# Substitutions at the interface of an antibody Fv with a DUF6876 domain-containing protein

The target, a DUF6876 domain-containing protein: MTLSKSDLSQFYGTTAYHPWSILFRNMFLTDGAKHVAEEGNAYWLMDAIASHQPDCLKHQMLREIQFWKLERKGNGAVLTCKKDSGHKPTVRQEIEFTDFPLDEIALYVAPIDDRRYVIMLPTEN

The starting Fv, numbered sequentially along each chain: VH: EVQLVESGGGLVQPGGSLRLSCAASGFILKLFFMHWVRQAPGKGLEWVASILLEASVTSYADSVKGRFTISADTSKNTAYLQMNSLRAEDTAVYYCARQNLKHLRYWGQGTLVTVSS VL: DIQMTQSPSSLSASVGDRVTITCRASQSEVPSVAWYQQKPGKAPKLLIYSNDILQSGVPSRFSGSRSGTDFTLTISSLQPEDFATYYCQQKFFLPVTFGQGTKVEIK

A model of the two together, with the target as the first chain:
Amino acid sequence: MTLSKSDLSQFYGTTAYHPWSILFRNMFLTDGAKHVAEEGNAYWLMDAIASHQPDCLKHQMLREIQFWKLERKGNGAVLTCKKDSGHKPTVRQEIEFTDFPLDEIALYVAPIDDRRYVIMLPTEN
Amino acid sequence: EVQLVESGGGLVQPGGSLRLSCAASGFILKLFFMHWVRQAPGKGLEWVASILLEASVTSYADSVKGRFTISADTSKNTAYLQMNSLRAEDTAVYYCARQNLKHLRYWGQGTLVTVSS
Amino acid sequence: DIQMTQSPSSLSASVGDRVTITCRASQSEVPSVAWYQQKPGKAPKLLIYSNDILQSGVPSRFSGSRSGTDFTLTISSLQPEDFATYYCQQKFFLPVTFGQGTKVEIK
């Protein structure tokens, strides 16, 4: 299965908030984020985003919404989290090697309620 | 504080053109779906167009396809609706709205467009 | 296109009454709706999203639910400030569609 950029633009909403990990029980995926995880073999990306949440949630703006981006660099990638596109990343993680099929992907994190958070495509926000 | 301010409405003849603006403050416009929603006098809400610059997505209601163009300027943090070939049935208050988690959380005050001879 | 059919189109009620508004989706794949309140001359205001989650600042007398393709907004004890027009909205499929509205009037 090959993840394509055009597939991502078709996700405007979600049917459910999907759990994926017993380690991150307060974190969920939308239909679009789940599609990325499955078709891009990228549950590791969802795990990485979830693992940074304790640090992210120290910042008031990141408790409201988080702007994540994965960008391919050579054989690896750089994962960043920003409060907007014009600020320095709050999180920057270098990934030595990945076979992620797209040159880049944007993912947002937002609260569902006061205890639960969801990873989603920008179009599903 | 998130704010949306529409402008550019007015009286225009059928077949004419008008450009609406939605000036955004308190957030980075390109990161969110922005919508135009209109309401004819005494009628319900009708979605018109959407743009998400971050994902290079635009979409339009069938009633306006080919006549209206939604766009945005990141340097001005402003969304636009170019309306061409206007018809009497385009008469409405036009709202811009920002999407947040699949709902329209923030709305502007609206700008009235009247298409009349 | 997804049709969202609201019922009733209007109703009259007294302060203190329980009011129920229903929005029916034309397809079962619509998982959730949002509800908006609109007063004359004002922009719509979000009340409820994801079927049953109240927007911050919305009184607890408002609630929402889903049964199949039927989505319901309930006002448990109508207050004078609740006289308005209410809209449901789905955004799961494009085009975005609203119900036609339900006007809630005093009496």

All structures and binding changes described here were computed, not measured.

## CDR-H3 and its surroundings

The first design combined VH T58I and VH N100R. VH T58, in CDR-H2, had no stable target contact, and VH N100, in CDR-H3, only grazed target N125. The predicted effect on binding was an improvement, and this design became the reference for comparison. VH I58 also made no steady contact, whereas VH R100 hydrogen-bonded to the backbone of target E64, and VH K102 stopped packing against target G13 and T14. Arginine's reach may have helped, although neither substitution was tested alone.

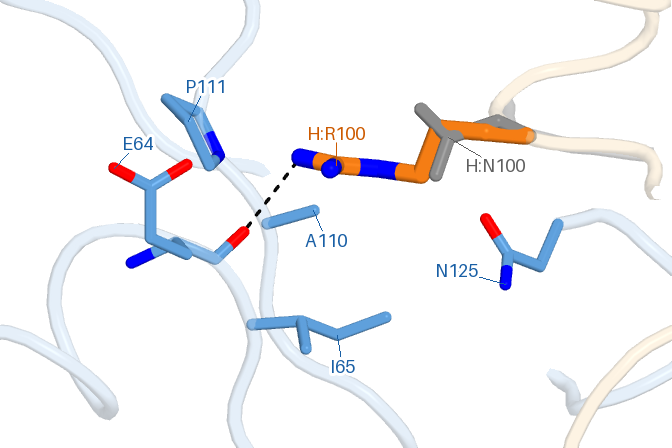
VH N100R near target E64, P111 and N125, with the old side chain gray, the new one orange and target residues blue. Throughout, dashed lines are the polar contacts of just the one model drawn; the text goes by what most predictions agree on, which may be fewer bonds.

VH K102N changed a CDR-H3 lysine that now only brushed target E124 and N125. All told, the variant was predicted to bind more strongly, and it became the reference. VH N102 lightly touched those residues and target Y12 and G13. Hydrogen bonds to the target backbone formed elsewhere, from VH R100 to P111, VL Y49 to I112 and VL K91 to Y12, while VH E54 lost a salt bridge with target K69. The shorter, neutral side chain perhaps let its neighbours settle against the target.

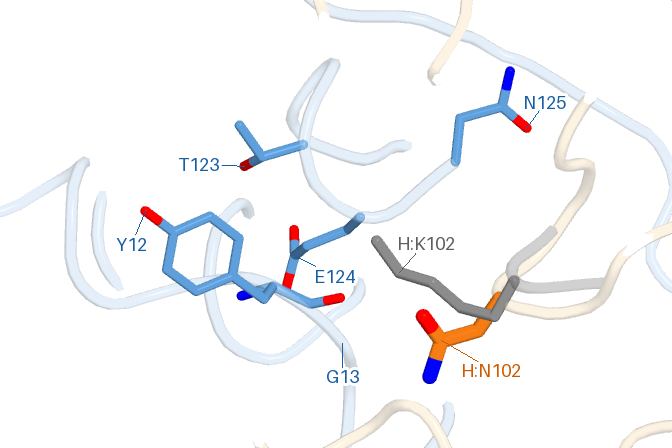
VH K102N beside target Y12, G13, E124 and N125.

## The target's N-terminal loop

The next design paired VL S32N in CDR-L1 with VL P95T in CDR-L3, where neither original residue made steady contact. It was predicted to bind about as tightly as the reference and was not kept. VL N32 hydrogen-bonded to the backbone of target T14, while VL T95 stayed out of contact. Gains around target Y12 may have been offset by lost contacts, including the hydrogen bonds from VH L101 to target N125 and VL K91 to target Y12.

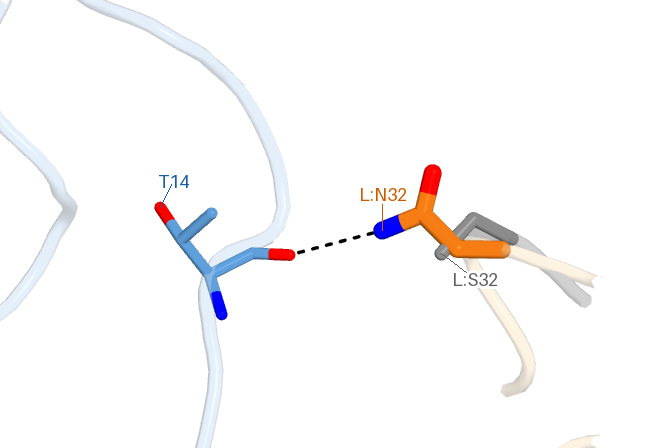
VL S32N beside target T14.

VH N102R was then combined with VL P31I. The asparagine had lain loosely against target Y12, G13, E124 and N125, and the CDR-L1 proline had packed against target T15. The predicted verdict was unfavorable, so the reference stood. VH R102 packed against target G13 and hydrogen-bonded to target Y17 and the E124 backbone, but VL I31 only grazed target T14 and T15. VH E54 regained its salt bridge, and VH R100 returned from target P111 to E64, while VL Y49 lost its bond to target I112. The new contacts apparently failed to compensate, though the pair could not show which substitution was responsible.

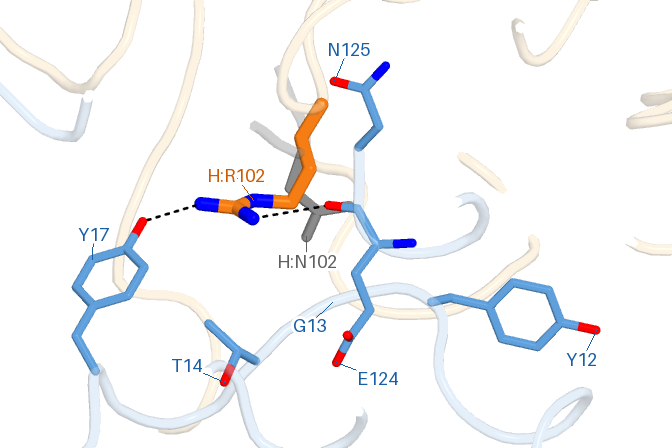
VH N102R among target G13, Y17 and E124.

VL P31I was also made alone, replacing the proline that rested on target T15. The reference was predicted to remain the better binder. Isoleucine still packed against that threonine, but VH R100 again shifted from target P111 to E64. Proline's constraint on the loop may have mattered more than hydrophobic bulk, and this substitution could account for the preceding loss without VH N102R.

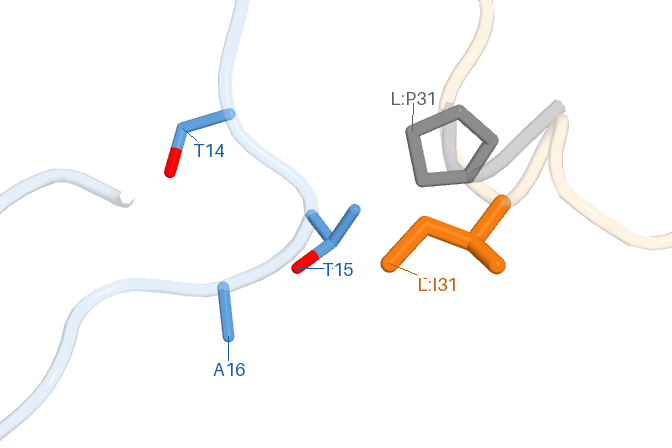
VL P31I beside target T14 and T15.

## CDR-H1, CDR-H2 and the VL loops

VH E54M replaced a CDR-H2 glutamate that packed against target P122. Its computed effect was unfavorable for binding, and glutamate was retained. Methionine kept that contact and added packing against target Y108, so the contacts did not explain the decline.

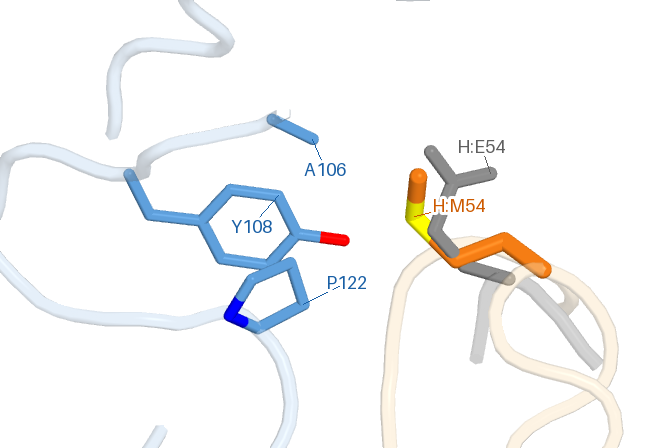
VH E54M near target Y108 and P122.

VL S32N was next tested alone, at the serine that lacked a stable contact. Judged against the reference, its predicted effect was neutral, and it was set aside. The hydrogen bond to the target T14 backbone reappeared, but may only have replaced one made with water.

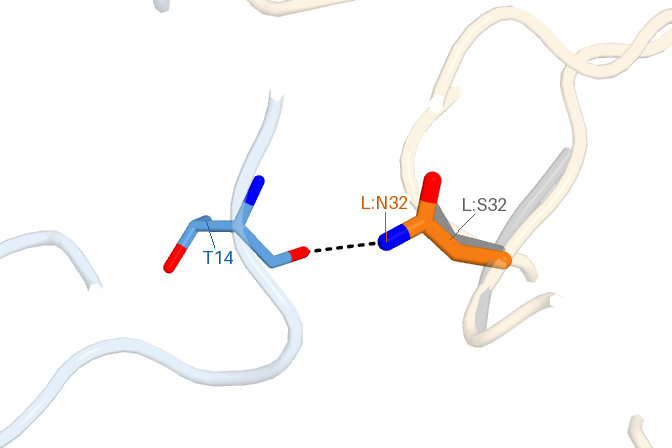
VL S32N on its own, beside target T14.

VH L31V and VH F32T altered adjacent CDR-H1 residues. The leucine had packed against target F67 and hydrogen-bonded through its backbone to target Y108, and the phenylalanine had packed against target I65 and F67. The variant was predicted to bind far more weakly and was discarded. VH V31 packed against target F67 and Y108 without the hydrogen bond, and VH T32 merely brushed target N125. Shrinking both side chains probably left this hydrophobic patch poorly covered, though their separate costs were unknown.

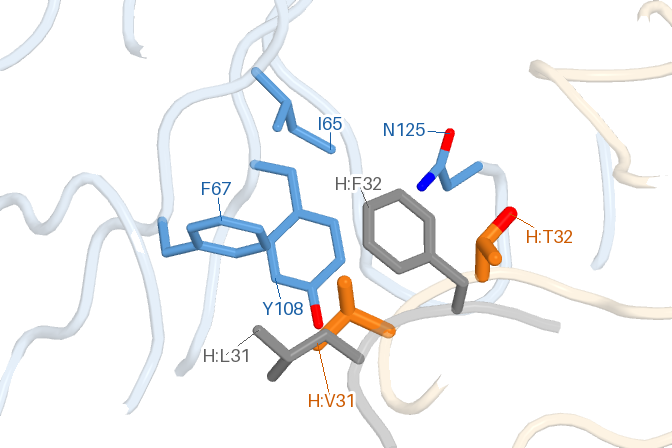
VH L31V and VH F32T near target I65, F67, Y108 and N125.

VL F92K replaced a CDR-L3 phenylalanine lying across target G13, T14 and T15. The result was modelled as a looser binder than the reference and was not kept. Lysine packed against the same three residues, leaving the loss unexplained by contacts, although a flexible, charged chain may suit this site less well than a ring.

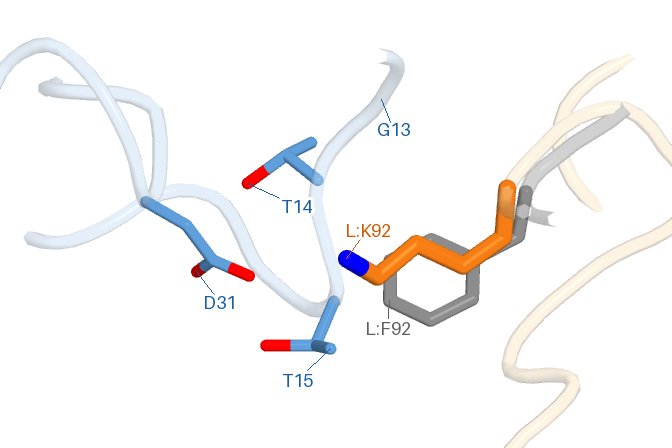
VL F92K against target G13, T14 and T15.

VH L31E changed only the leucine that packed against target F67 and bonded to target Y108. The predicted verdict was strongly unfavorable, and leucine stayed. No reliable binding pose emerged, so new contacts could not be assigned. Burying a carboxylate against an aromatic surface would probably be costly, as might placing it near target D84.

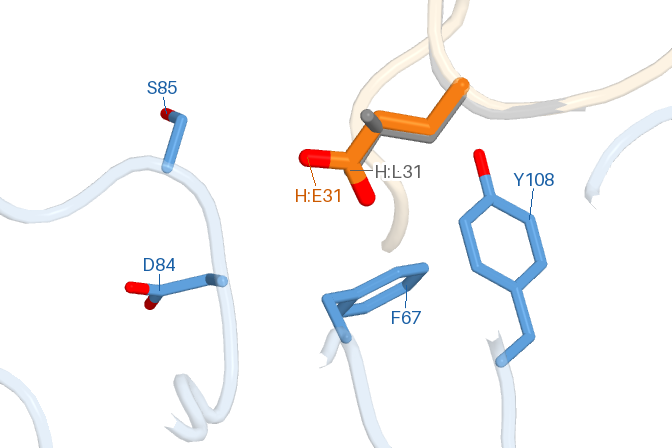
VH L31E overlaid on the reference pose, near target F67, D84, S85 and Y108.

VH I28S changed a CDR-H1 isoleucine that packed against target D84. With this substitution, the reference was predicted to be outperformed, and the variant took its place. Serine hydrogen-bonded to the aspartate, whose carboxylate was probably better served by a hydroxyl than by a hydrocarbon.

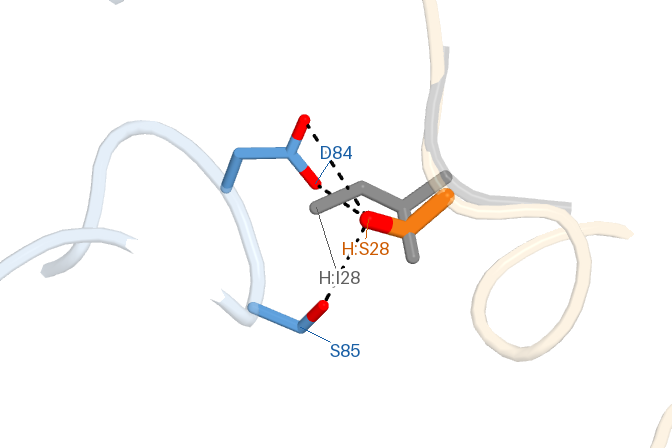
VH I28S beside target D84 and S85.

## The target's C-terminal region and neighbouring contacts

VL Y49I replaced a framework tyrosine that hydrogen-bonded to the backbone of target I112. The computed effect on binding was unfavorable, so tyrosine was retained. Isoleucine, shorter and without a hydroxyl, made no steady contact, and the bond from VH R100 to target P111 also vanished. The two adjacent hydrogen bonds may have supported one another.

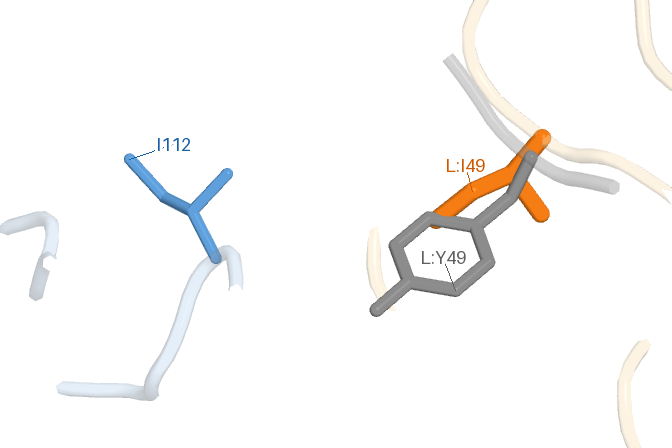
VL Y49I beside target I112.

VH L101V shortened a CDR-H3 leucine that packed against target M120 and hydrogen-bonded through its backbone to target N125. The predicted effect was a large reduction in binding, and the reference was unchanged. Valine still touched target M120, but its backbone bonded to that of target E124 instead, and VH V57 lost its packing against target Y12. The shorter, β-branched side chain may have filled the site less well and shifted the loop.

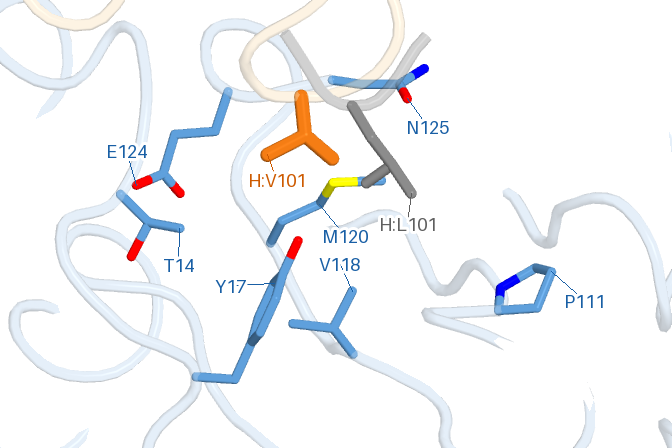
VH L101V among target M120, E124 and N125.

VH E54D was paired with VL S50N. The glutamate had packed against target P122, and the CDR-L2 serine had only skimmed target Y17. Overall, the variant was predicted to bind more weakly and was dropped. VH D54 made no stable contact, while VL N50 remained marginal. Neither replacement of VH E54 had helped, but here its share of the loss could not be isolated.

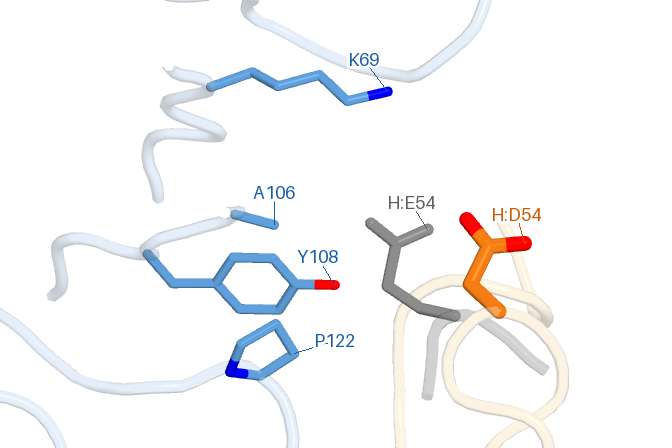
VH E54D near target K69, Y108 and P122.

VH L52F was combined with VL F92H. The CDR-H2 leucine had packed against target P122 and T123, and the phenylalanine against target G13, T14 and T15. The result was predicted to be a tighter binder and became the reference. VH F52 kept both contacts, whereas VL H92 only brushed target residues Y12 to T15. VH N102 gained a hydrogen bond to the target Y12 backbone, and VH E54 stopped packing against target P122. A broader ring against that proline, or a more polar one beside the N-terminal loop, could have helped, but neither was tested separately.

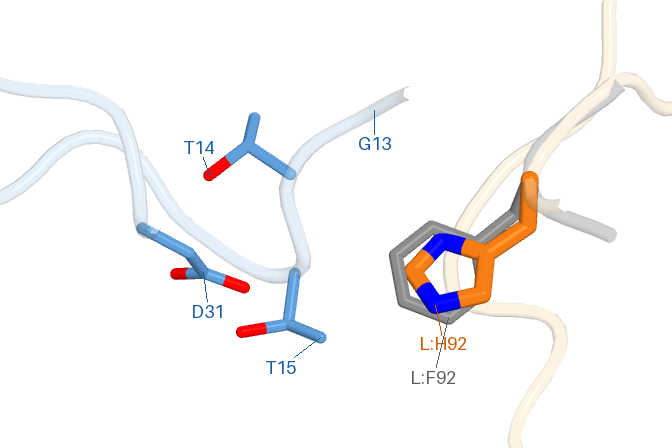
VL F92H beside target G13, T14 and T15.

VL F93Y added a hydroxyl to a CDR-L3 residue without steady target contact. The predicted verdict was neutral, and the reference stood. Tyrosine likewise made no lasting contact, which probably left its hydroxyl with little to contribute.

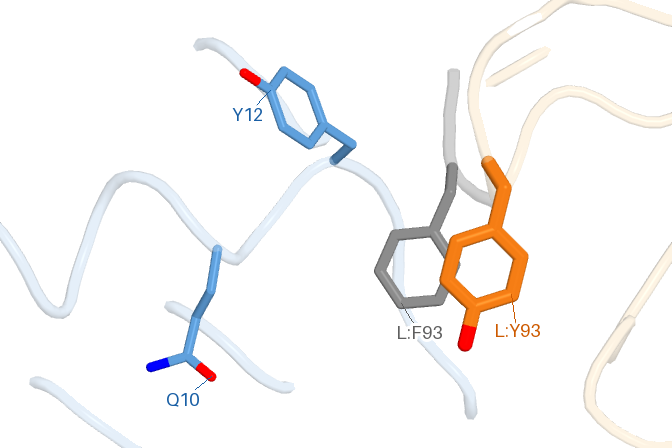
VL F93Y near target Q10 and Y12.

## What the target favors

The best design carried VH I28S, L52F, T58I, N100R and K102N with VL F92H. Its interface was modelled with confidence, and it was predicted to bind far better than the starting Fv.

Its sequence: VH: EVQLVESGGGLVQPGGSLRLSCAASGFSLKLFFMHWVRQAPGKGLEWVASIFLEASVISYADSVKGRFTISADTSKNTAYLQMNSLRAEDTAVYYCARQRLNHLRYWGQGTLVTVSS VL: DIQMTQSPSSLSASVGDRVTITCRASQSEVPSVAWYQQKPGKAPKLLIYSNDILQSGVPSRFSGSRSGTDFTLTISSLQPEDFATYYCQQKHFLPVTFGQGTKVEIK

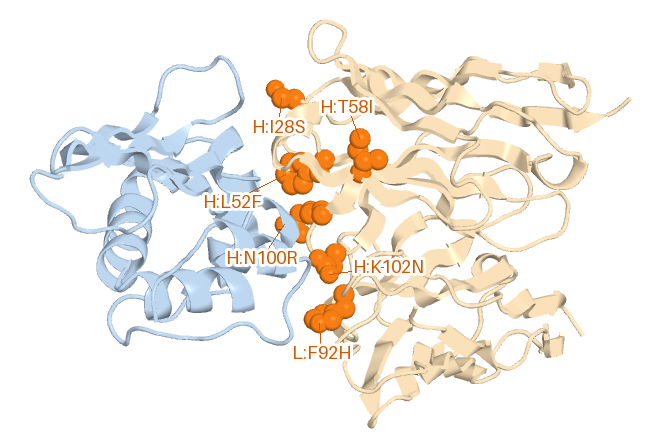
The final complex, with the target pale blue, the binder pale orange and the side chains that differ from the start as orange spheres.

The predictions favored substantial hydrophobic side chains at the centre: VH L31 and F32 over target I65 and F67, and VH L101 against target M120. VH F33 and F52 covered target T123, with the latter also against P122, while VH F33, VH V57 and VL L94 packed around target Y12.

Around this core, the predictions favored polar partners, notably a hydroxyl at VH 28 for target D84, tyrosine at VL 49 for the target I112 backbone and asparagine at VH 102 for the target Y12 backbone. VH K30 bonded to target S85, VH Q99 to target N125 and VL K91 to target Y12. Arginine at VH 100, bonded to the target P111 backbone, was also compatible with better predicted binding, although like VH F52 and VL H92 it entered only as part of a pair.

The predictions argued most strongly against a negative charge at VH 31, shrinking VH 31 and 32 together, and valine at VH 101. They also favored keeping VL P31 and VH E54 and avoiding lysine at VL 92. An added contact did not by itself ensure better predicted binding.